# Designing a nanobody against the sulfurtransferase complex subunit TusC from Motilimonas

The target is TusC, a sulfurtransferase complex subunit from Motilimonas, and the binder is a nanobody, with residues numbered sequentially along each chain.

Target sequence: MKLAILNTQAPHGNANARESLDAVLALSAFTEQLTVLFSGDGVYQLQPNQQPQAIMQRHIEPMFKLLDLYDVESVFVSLEDCQQRHLDPTQLAIPVTALSASDFNQVLQQQQYLIKF

Starting nanobody: DVQLVESGGGLVQPGGSLRLSCAASGDTFGIILTGWYRQAPGKQRELVATISDDDKTNYADSVKGRFTISRDNAKNTVYLQMNSLRPEDTAVYYCNAYSRRRLGEIEAYWGQGTLVTVSS

Folding the sequences together gives this model.
């Protein structure tokens, strides 16, 4: 099953970012073809140097460890959305592949299922 | 929509057992994965166990050998049997399900949680 988790919202409180981590935890064992994507305001979840006192700032490190544990290599971010928000995709908190708008859409179109946060 | 209702939480001594239930209602035909999460005070929520619609199970390392997830399709209920409980198992336990809503769309549903206290 080709399944995508799409993160579209900024890290406001713990709800959306935590639910995306919960989904990675559950769905990485359910399917071997998991793709994790960041677009829109979701790219702010990848910002480095967030202070550890914010619980949502810490969700990215556990997510990376989980993605590494299950060999999830398909972790993508929208290059356009990073540029519009003045984020450098080479300086993000976890390893991600920056995709053009057309490549990002093509990855989404190849998925059988999508869950959006 | 899917509604999830947890039950079976309570106070138990270390080494004891509890059985949690997660009853699903509503549009349950689309459910592909049901799981249990837990959150202790001041900690991040963590996955405990999952069961797929074809009965494939997965467990967190911290609970393997002690907890068992199972499903009764006639009752639309998923169970978490918790044995050899430890004080560090104290948490609010949440039931969660991922369900198909439309072609190509999956949505997550959550219960309200049930408290498990393991007191030494």
């Amino acid at each position: 099953m080709k399944l995508a988790i799409l993160n579209t919202q900024a890290p406001h409180g713990n709800a959306n970012a935590r639910e995306s981590l919960d989904a990675v935890l559950a769905l990485s064992a359910f399917t071997e073809q998991l793709t994790v994507l960041f677009s829109g305001d979701g790219v702010y979840q990848l910002q480095p140097n967030q202070q550890p006192q914010a619980i949502m700032q810490r969700h990215i490190e556990p997510m990376f460890k989980l993605l590494d544990l299950y060999d999830v290599e398909s972790v993508f971010v929208s290059l356009e959305d990073c540029q519009q928000r003045h984020l450098d995709p080479t300086q993000l908190a976890i390893p991600v592949t920056a995709l053009s708008a057309s490549d990002f859409n093509q990855v989404l179109q190849q998925q059988q299922y999508l869950i959006k946060f | 929509d899917v509604q999830l209702v947890e039950s079976g939480g309570g106070l138990v001594q270390p080494g004891g057992s509890l059985r949690l239930s997660c009853a699903a209602s509503g549009d349950t035909f689309g459910i592909i994965l049901t799981g249990w999460y837990r959150q202790a005070p001041g900690k991040q929520r963590e996955l405990v166990a999952t069961i797929s619609d074809d009965d494939k199970t997965n467990y967190a390392d911290s609970v393997k050998g002690r907890f068992t997830i199972s499903r009764d399709n006639a009752k639309n209920t998923v169970y978490l049997q918790m044995n050899s409980l430890r004080p560090e198992d104290t948490a609010v336990y949440y039931c969660n399900a991922y369900s198909r809503r439309r072609l190509g769309e999956i949505e997550a549903y959550w219960g309200q949680g049930t408290l498990v206290t393991v007191s030494s």

Every structure and every outcome below was computed by a prediction model, and none has been checked at the bench.

## Round 1: I32L + I106V

Two mutations were made to the starting design. I32 sits in CDR1, the first of the nanobody's three binding loops, and rested against the target's F30, on a helix. I106 sits in CDR3, the third loop. Its side chain lay against the target's L3, Y113 and I115, while its backbone hydrogen-bonded with the backbone of the target's L114.

The pair was predicted to be harmful, so the starting design stayed the best design so far. The model did not settle on a definite placement for either new residue, so there are no new contacts to read. Both swaps keep a greasy side chain and change only its shape or size, which suggests that fit matters here, but this round cannot say which mutation was responsible.

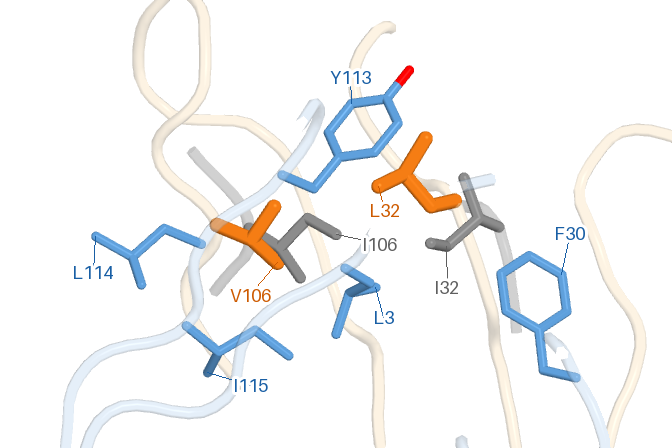
I32L and I106V, with the old side chains in gray, the new ones in orange and the target's residues, including F30, Y113 and I115, in blue. Throughout, dashed lines are the polar contacts of just the one model drawn; only those that persist from model to model count as bonds in the text.

## Round 2: Y98R + E107D

Both mutations fell in CDR3 of the starting design. The side chain of Y98 hydrogen-bonded to the backbone of the target's A23 and lay against A23, L27 and I115. E107 made only marginal contact with the target's I115.

This pair was predicted to bind much more weakly, and it was not carried forward. Neither new side chain had a reliable position. A likely reason is that R98 put a positive charge among greasy target residues, where tyrosine had offered an aromatic ring. E107D is a smaller change that keeps the negative charge, though its share of the loss was not isolated.

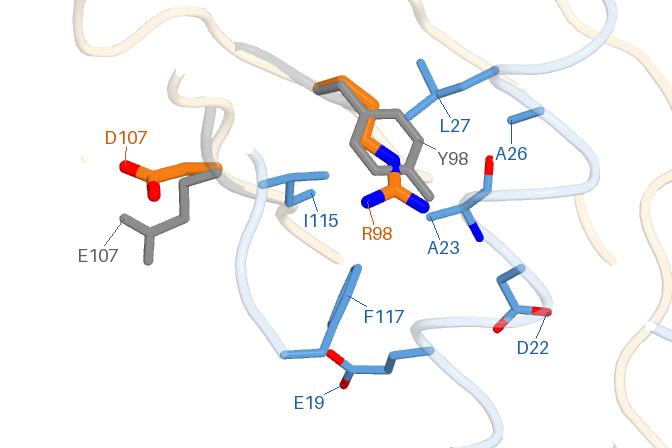
Y98R and E107D laid onto the earlier design's pose, near the target's A23, L27 and I115.

## Round 3: I106W

Here I106 was changed alone, again in the starting design. As before, it lay against the target's L3, Y113 and I115 and paired through its backbone with L114.

I106W was predicted to be strongly deleterious, and the starting design remained the best design so far. The predicted complex was too uncertain to show where W106 would go. Tryptophan is greasy, so polarity is not the obvious problem. Its size is the likelier one, since it is far bulkier than isoleucine.

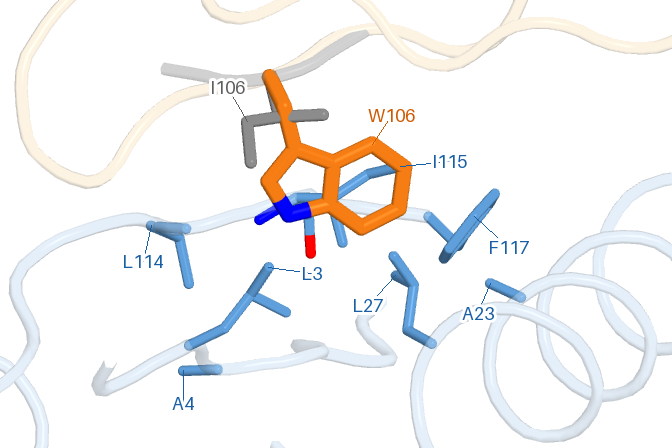
I106W laid onto the earlier design's pose, with the target's L3, L114 and I115 among the residues drawn.

## Round 4: S52T + G104L

S52, in the second binding loop, CDR2, rested against the target's F30. G104, in CDR3, has no side chain, and its contribution was a backbone-to-backbone hydrogen bond with the target's L114. Both were changed in the starting design.

The double mutant was predicted to bind far worse, and it was set aside. No trustworthy contacts emerged for T52 or L104. Leucine adds bulk where glycine had none, which may have disturbed the backbone pairing. S52T adds much less, but the two effects were not separated.

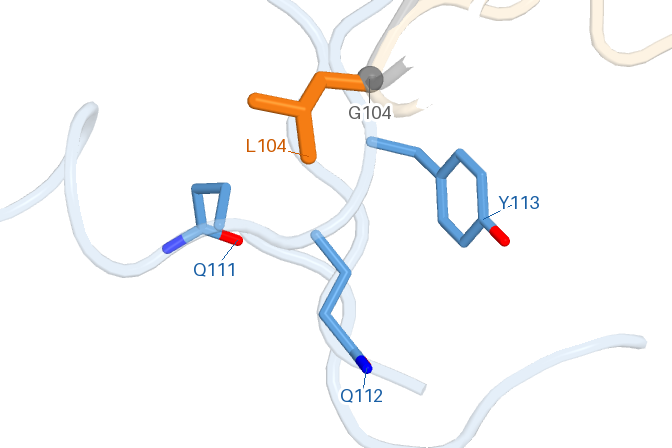
G104L, near the target's Q111, Q112 and Y113.

## Round 5: I106T

I106 of the starting design was changed once more, this time to threonine. The contacts at stake were the same: the side chain on the target's L3, Y113 and I115, and the backbone pairing with L114.

The mutation was predicted to be very harmful, leaving the starting design in place. T106 had no dependable position in the model. Threonine is smaller than isoleucine and carries a polar hydroxyl group, which probably suits this largely greasy patch poorly.

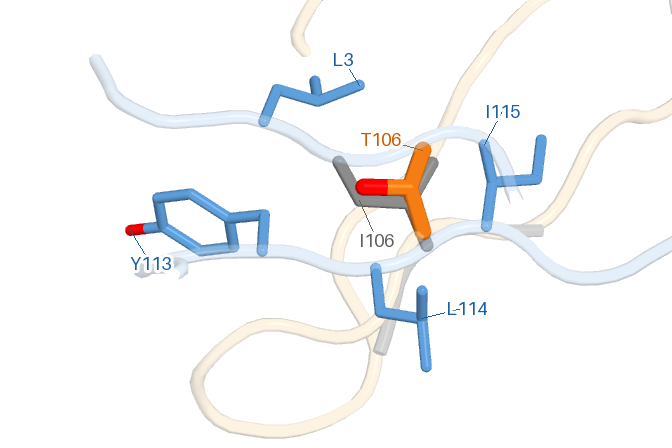
I106T laid onto the earlier design's pose, near the target's L3, Y113, L114 and I115.

## Round 6: I32F

This single mutation returned to CDR1 of the starting design, where I32 touched only the target's F30.

I32F was predicted to bind much more tightly, and it became the best design so far. F32 kept its contact with F30 and added M1 and L27, both greasy target residues. Elsewhere, the hydrogen bond between the binder's R100 and the target's Y113 disappeared. The larger, aromatic side chain probably helped by covering more of the target's greasy surface, a gain that seems to have outweighed the lost hydrogen bond.

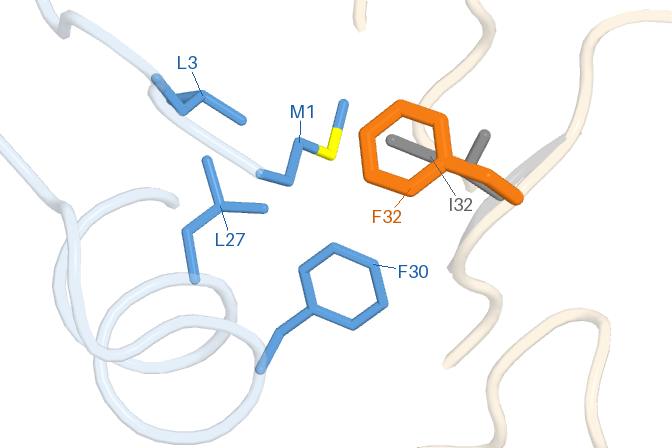
I32F, near the target's M1, L3, L27 and F30.

## Round 7: Y98P

From here the background carried F32. Y98 in CDR3 still hydrogen-bonded through its side chain to the backbone of the target's A23 and lay against A23, L27 and I115. It was changed to proline.

Y98P was predicted to be severely deleterious, so the F32 design was kept. The model gave no settled arrangement for P98. Proline is small and rigid and has no aromatic ring, so it probably could not fill the space that tyrosine had occupied.

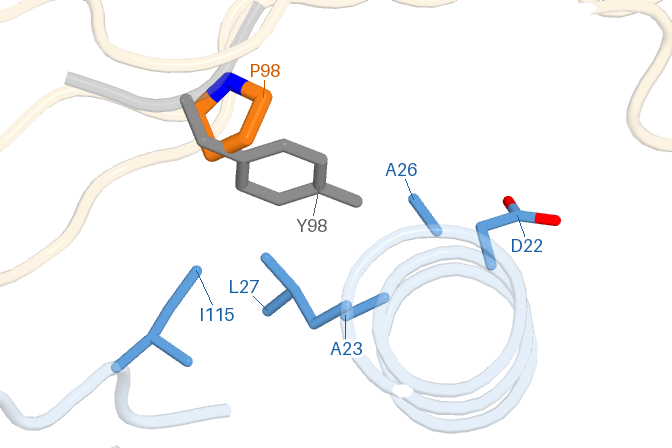
Y98P laid onto the earlier design's pose, with the target's A23, L27 and I115 among the residues drawn.

## Round 8: L33F

L33 is the neighbor of F32 in CDR1. In the best design so far it rested against the target's A26 and F30, both on helices. The mutation replaced it with phenylalanine.

The change was predicted to bind much worse, and it was dropped. F33 could not be placed with any certainty. Since phenylalanine is also greasy, the likelier fault is its larger, flat ring, which may not fit where leucine did. The same residue type that was predicted to help at position 32 was predicted to hurt one position along.

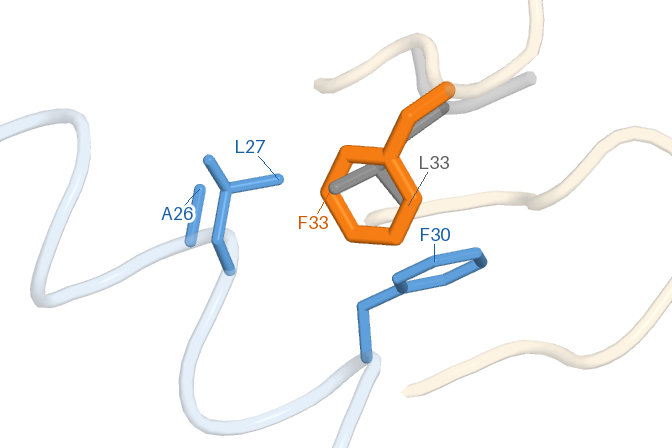
L33F, near the target's A26, L27 and F30.

## Round 9: N58W

N58, in CDR2, rested against the target's A29 in the F32 design. The mutation put a large aromatic side chain in its place.

N58W was predicted to be neutral, and the F32 design stayed the best design so far. W58 still touched A29 and formed a hydrogen bond with the target's Y70, while the binder's L47 gained contact with A26. These additions look favorable on paper, yet they brought no predicted gain, and the contacts do not explain why.

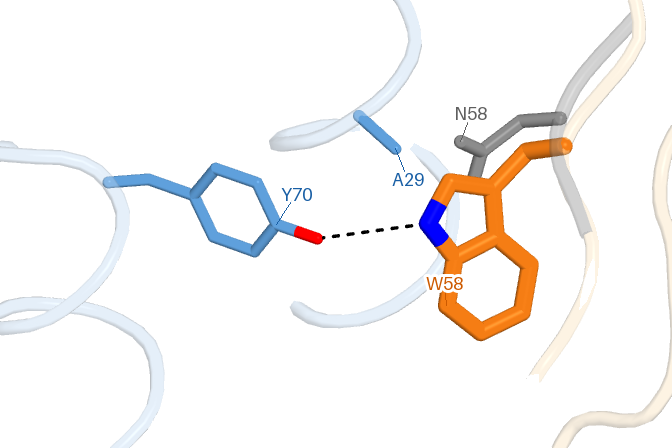
N58W, near the target's A29 and Y70.

## Round 10: Y98I

Y98 was changed again in the F32 design, now to isoleucine. The tyrosine's contacts were unchanged: a side-chain hydrogen bond to the backbone of the target's A23, and packing against A23, L27 and I115.

Y98I was predicted to be highly unfavorable for binding, and it was not kept. The model left I98 without a clear position. Isoleucine is greasy but has no aromatic ring, which suggests that a greasy character alone is not enough at this position.

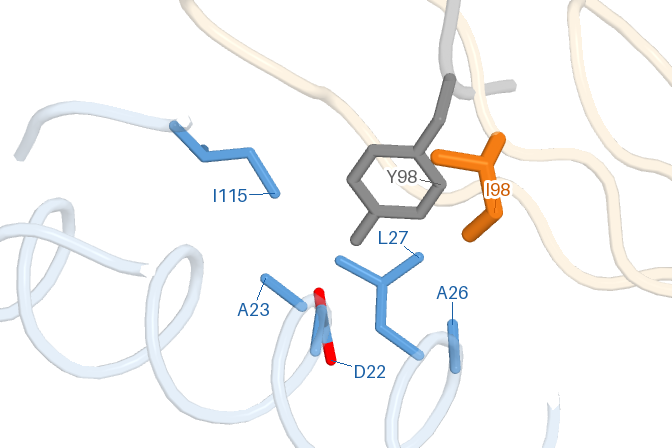
Y98I, with the target's A23, A26, L27 and I115 among the residues drawn.

## Round 11: F29S + Y98Q

Two mutations were made to the F32 design. F29, in CDR1, had no steady contact with the target. Y98, in CDR3, had the contacts with A23, L27 and I115 described above.

Together they were predicted to bind far more weakly, and the best design so far did not change. Neither S29 nor Q98 had a reliable placement. Glutamine is polar and lacks an aromatic ring, a poor match for the greasy residues around position 98. F29S may also have contributed, perhaps through the shape of the loop, but this round cannot tell.

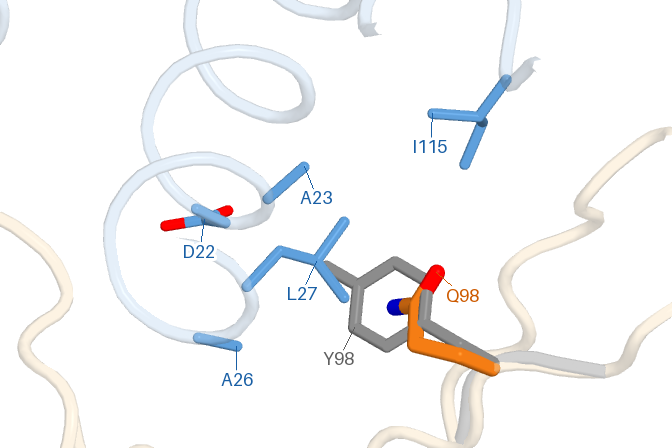
Y98Q laid onto the earlier design's pose, with the target's A23, L27 and I115 among the residues drawn.

## Round 12: L33P + G104L

This pair joined a new mutation at L33, which lay against the target's A26 and F30, to the G104L change already seen in round 4. G104 still paired through its backbone with the target's L114. The background was the F32 design.

The combination was predicted to be very damaging, and it was rejected. No firm contacts could be read for P33 or L104. Proline is rigid and smaller than leucine, so it may have disturbed CDR1, but G104L was present too and the blame cannot be divided.

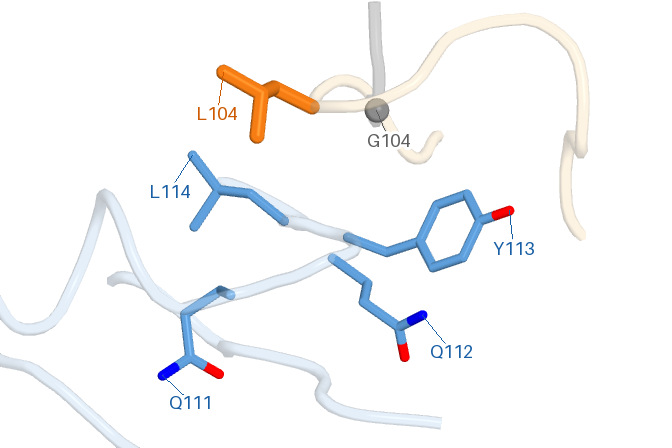
G104L laid onto the earlier design's pose, near the target's Q112, Y113 and L114.

## Round 13: L33I

L33 of the F32 design was changed alone to isoleucine, a side chain of the same size with its branch in a different place. The leucine touched the target's A26 and F30.

L33I was predicted to bind worse, though the drop was not among the largest, and the F32 design was retained. This time the contacts could be read. I33 kept F30 but lost A26. Nearby, the binder's K56 gained a side-chain hydrogen bond to the backbone of A29, and Y98 gained contact with A26. The different branching probably cost some fit, which the new contacts did not make up for.

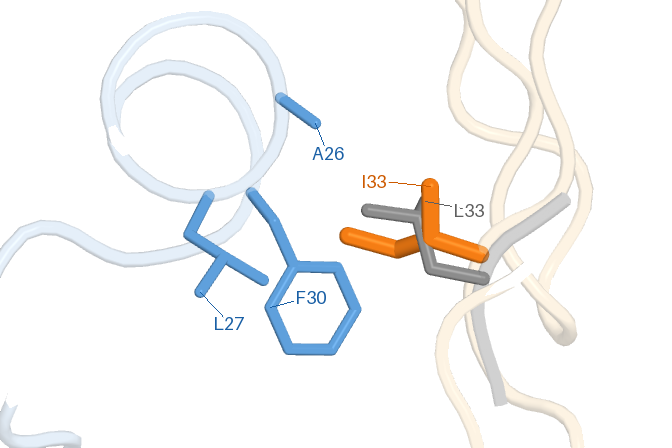
L33I, near the target's A26, L27 and F30.

## Round 14: A108T

A108 lies near the end of CDR3 and, in the F32 design, only grazed the target's I115. Threonine is slightly larger and adds a hydroxyl group.

The mutation was predicted to be deleterious, and it was left out. T108 made only faint contact with I115 and with the target's E19. So little changed at the interface that the contacts do not explain the result.

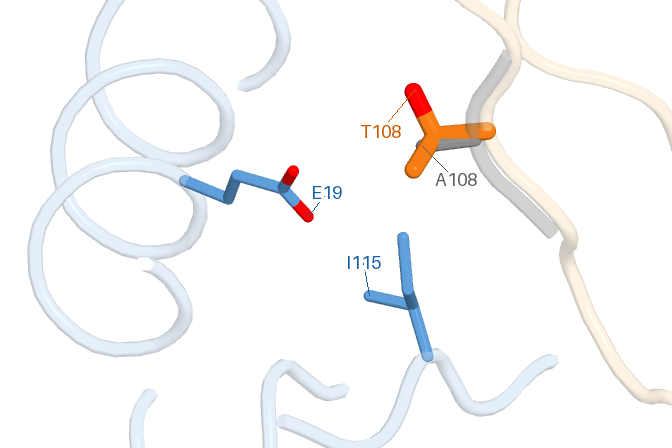
A108T, near the target's E19 and I115.

## Round 15: Y98F

Y98 of the F32 design was changed to phenylalanine, which keeps the aromatic ring but removes the hydroxyl group. That hydroxyl had made the hydrogen bond to the backbone of the target's A23, alongside the ring's contacts with A23, L27 and I115.

Y98F was predicted to be harmless but no improvement, so tyrosine stayed. F98 lost the hydrogen bond, kept all three packing contacts and added A26. The ring therefore seems to matter more here than the hydrogen bond.

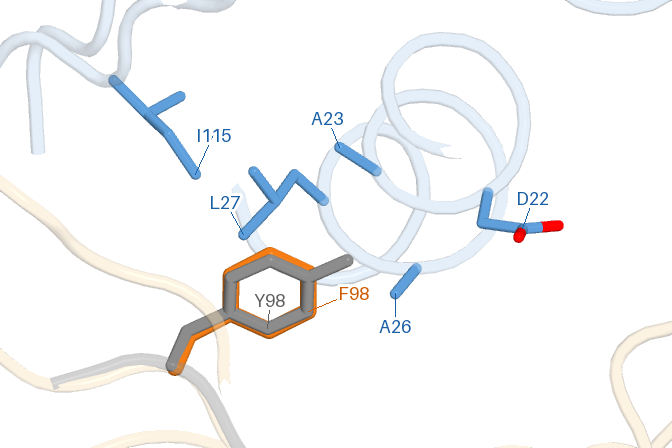
Y98F, near the target's D22, A23, A26, L27 and I115.

## Round 16: K56V + I106Q

K56, in CDR2, had only weak contact with the target's A29 and F30 in the F32 design. I106, in CDR3, still lay against L3, Y113 and I115 and paired with the backbone of L114. Both were changed.

The pair was predicted to be extremely unfavorable, and it went no further. V56 and Q106 were both left without a definite position. Glutamine brings a polar group to a mostly greasy patch, a plausible cause, although the part played by K56V is unknown.

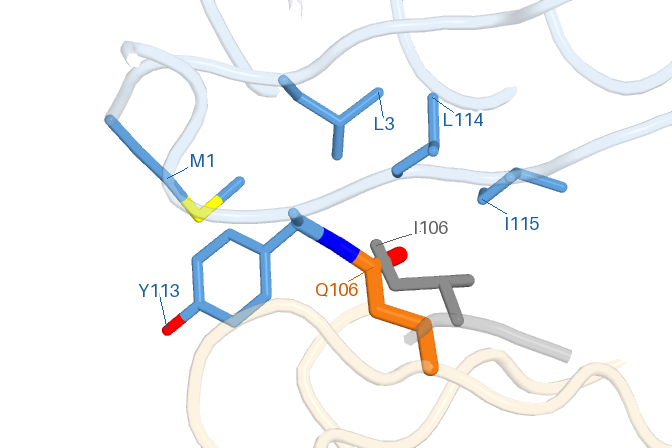
I106Q, near the target's M1, L3, Y113, L114 and I115.

## Round 17: F32L + Y98L

This round replaced two aromatic residues of the F32 design with leucine. F32 rested against the target's M1, L27 and F30. Y98 covered A23, L27 and I115 and hydrogen-bonded to the backbone of A23.

The double mutant was predicted to bind drastically worse, and the F32 design held its place. The model offered no settled pose for either leucine. Leucine is greasy but not aromatic, so the loss of two rings is a reasonable explanation, though the two positions were not tested apart.

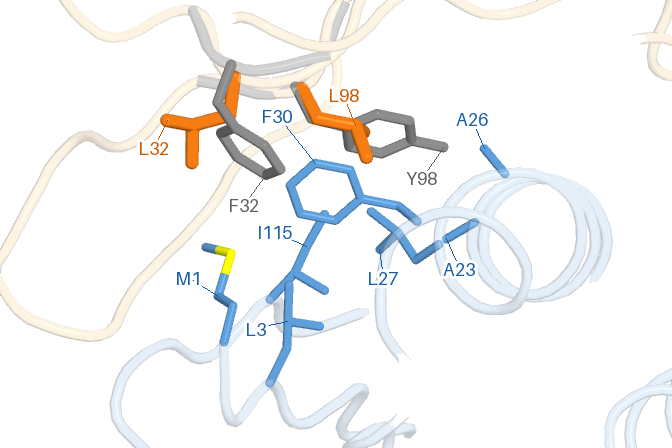
F32L and Y98L laid onto the earlier design's pose, with the target's M1, L27, F30 and I115 among the residues drawn.

## Round 18: R100K + I106V

Both mutations were in CDR3 of the F32 design. R100 lay against the target's Y113. I106 touched L3, Y113 and I115 and paired through its backbone with L114.

The pair was predicted to be beneficial, and it became the new best design. K100 kept Y113 and added M1. V106 gave up L3 but kept Y113, I115 and the backbone pairing. Both swaps are conservative, one keeping a positive charge and the other a greasy side chain, which may be why the interface held together. Which of them brought the gain is unknown.

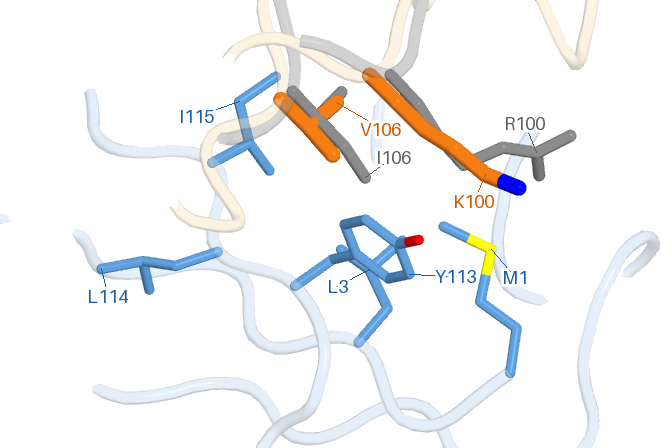
R100K and I106V, near the target's M1, L3, Y113, L114 and I115.

## The final design

The best design overall carries I32F, R100K and I106V, and is predicted to bind much more tightly than the starting nanobody.

Final nanobody: DVQLVESGGGLVQPGGSLRLSCAASGDTFGIFLTGWYRQAPGKQRELVATISDDDKTNYADSVKGRFTISRDNAKNTVYLQMNSLRPEDTAVYYCNAYSKRRLGEVEAYWGQGTLVTVSS

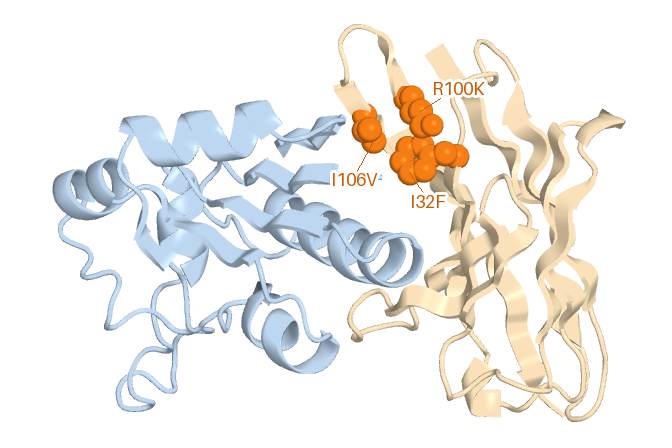
The whole final complex, with the target in pale blue, the binder in pale orange and the side chains that differ from the start as orange spheres.

## What this target wants from a binder

The predictions favor a binder that covers a greasy surface formed by the target's helical A23, A26, L27 and F30, its strand residues Y113 and I115, and M1 at its start.

Position 98 calls for an aromatic ring. Tyrosine and phenylalanine were predicted to be about equal, while proline and isoleucine, each tested alone, were far worse. Arginine, glutamine and leucine also failed, but always alongside another mutation. At position 32, phenylalanine was much better than isoleucine, and leucine did poorly in both of its paired tests.

Position 33 favors leucine: isoleucine was worse and phenylalanine much worse. Position 106 favors a mid-sized greasy side chain. Tryptophan and threonine each failed alone, and glutamine failed in a pair. Valine appeared in one losing pair and one winning pair, so it is acceptable in the final design, but its own effect is unsettled. The same doubt applies to lysine at position 100.

Glycine at 104 is best left alone, since leucine there failed twice, though never on its own. Position 108 did not welcome threonine, and position 58 tolerated tryptophan without gain.

The framework contacts were never varied. In the final model, R45 forms a salt bridge with the target's D22, Y37 hydrogen-bonds to that residue's backbone, and Q44 hydrogen-bonds to R18. Keeping them is the cautious choice. Above all, the predictions warn against placing charged or polar side chains in the greasy center, and against assuming that any greasy residue will do, because size and shape appear to matter as well.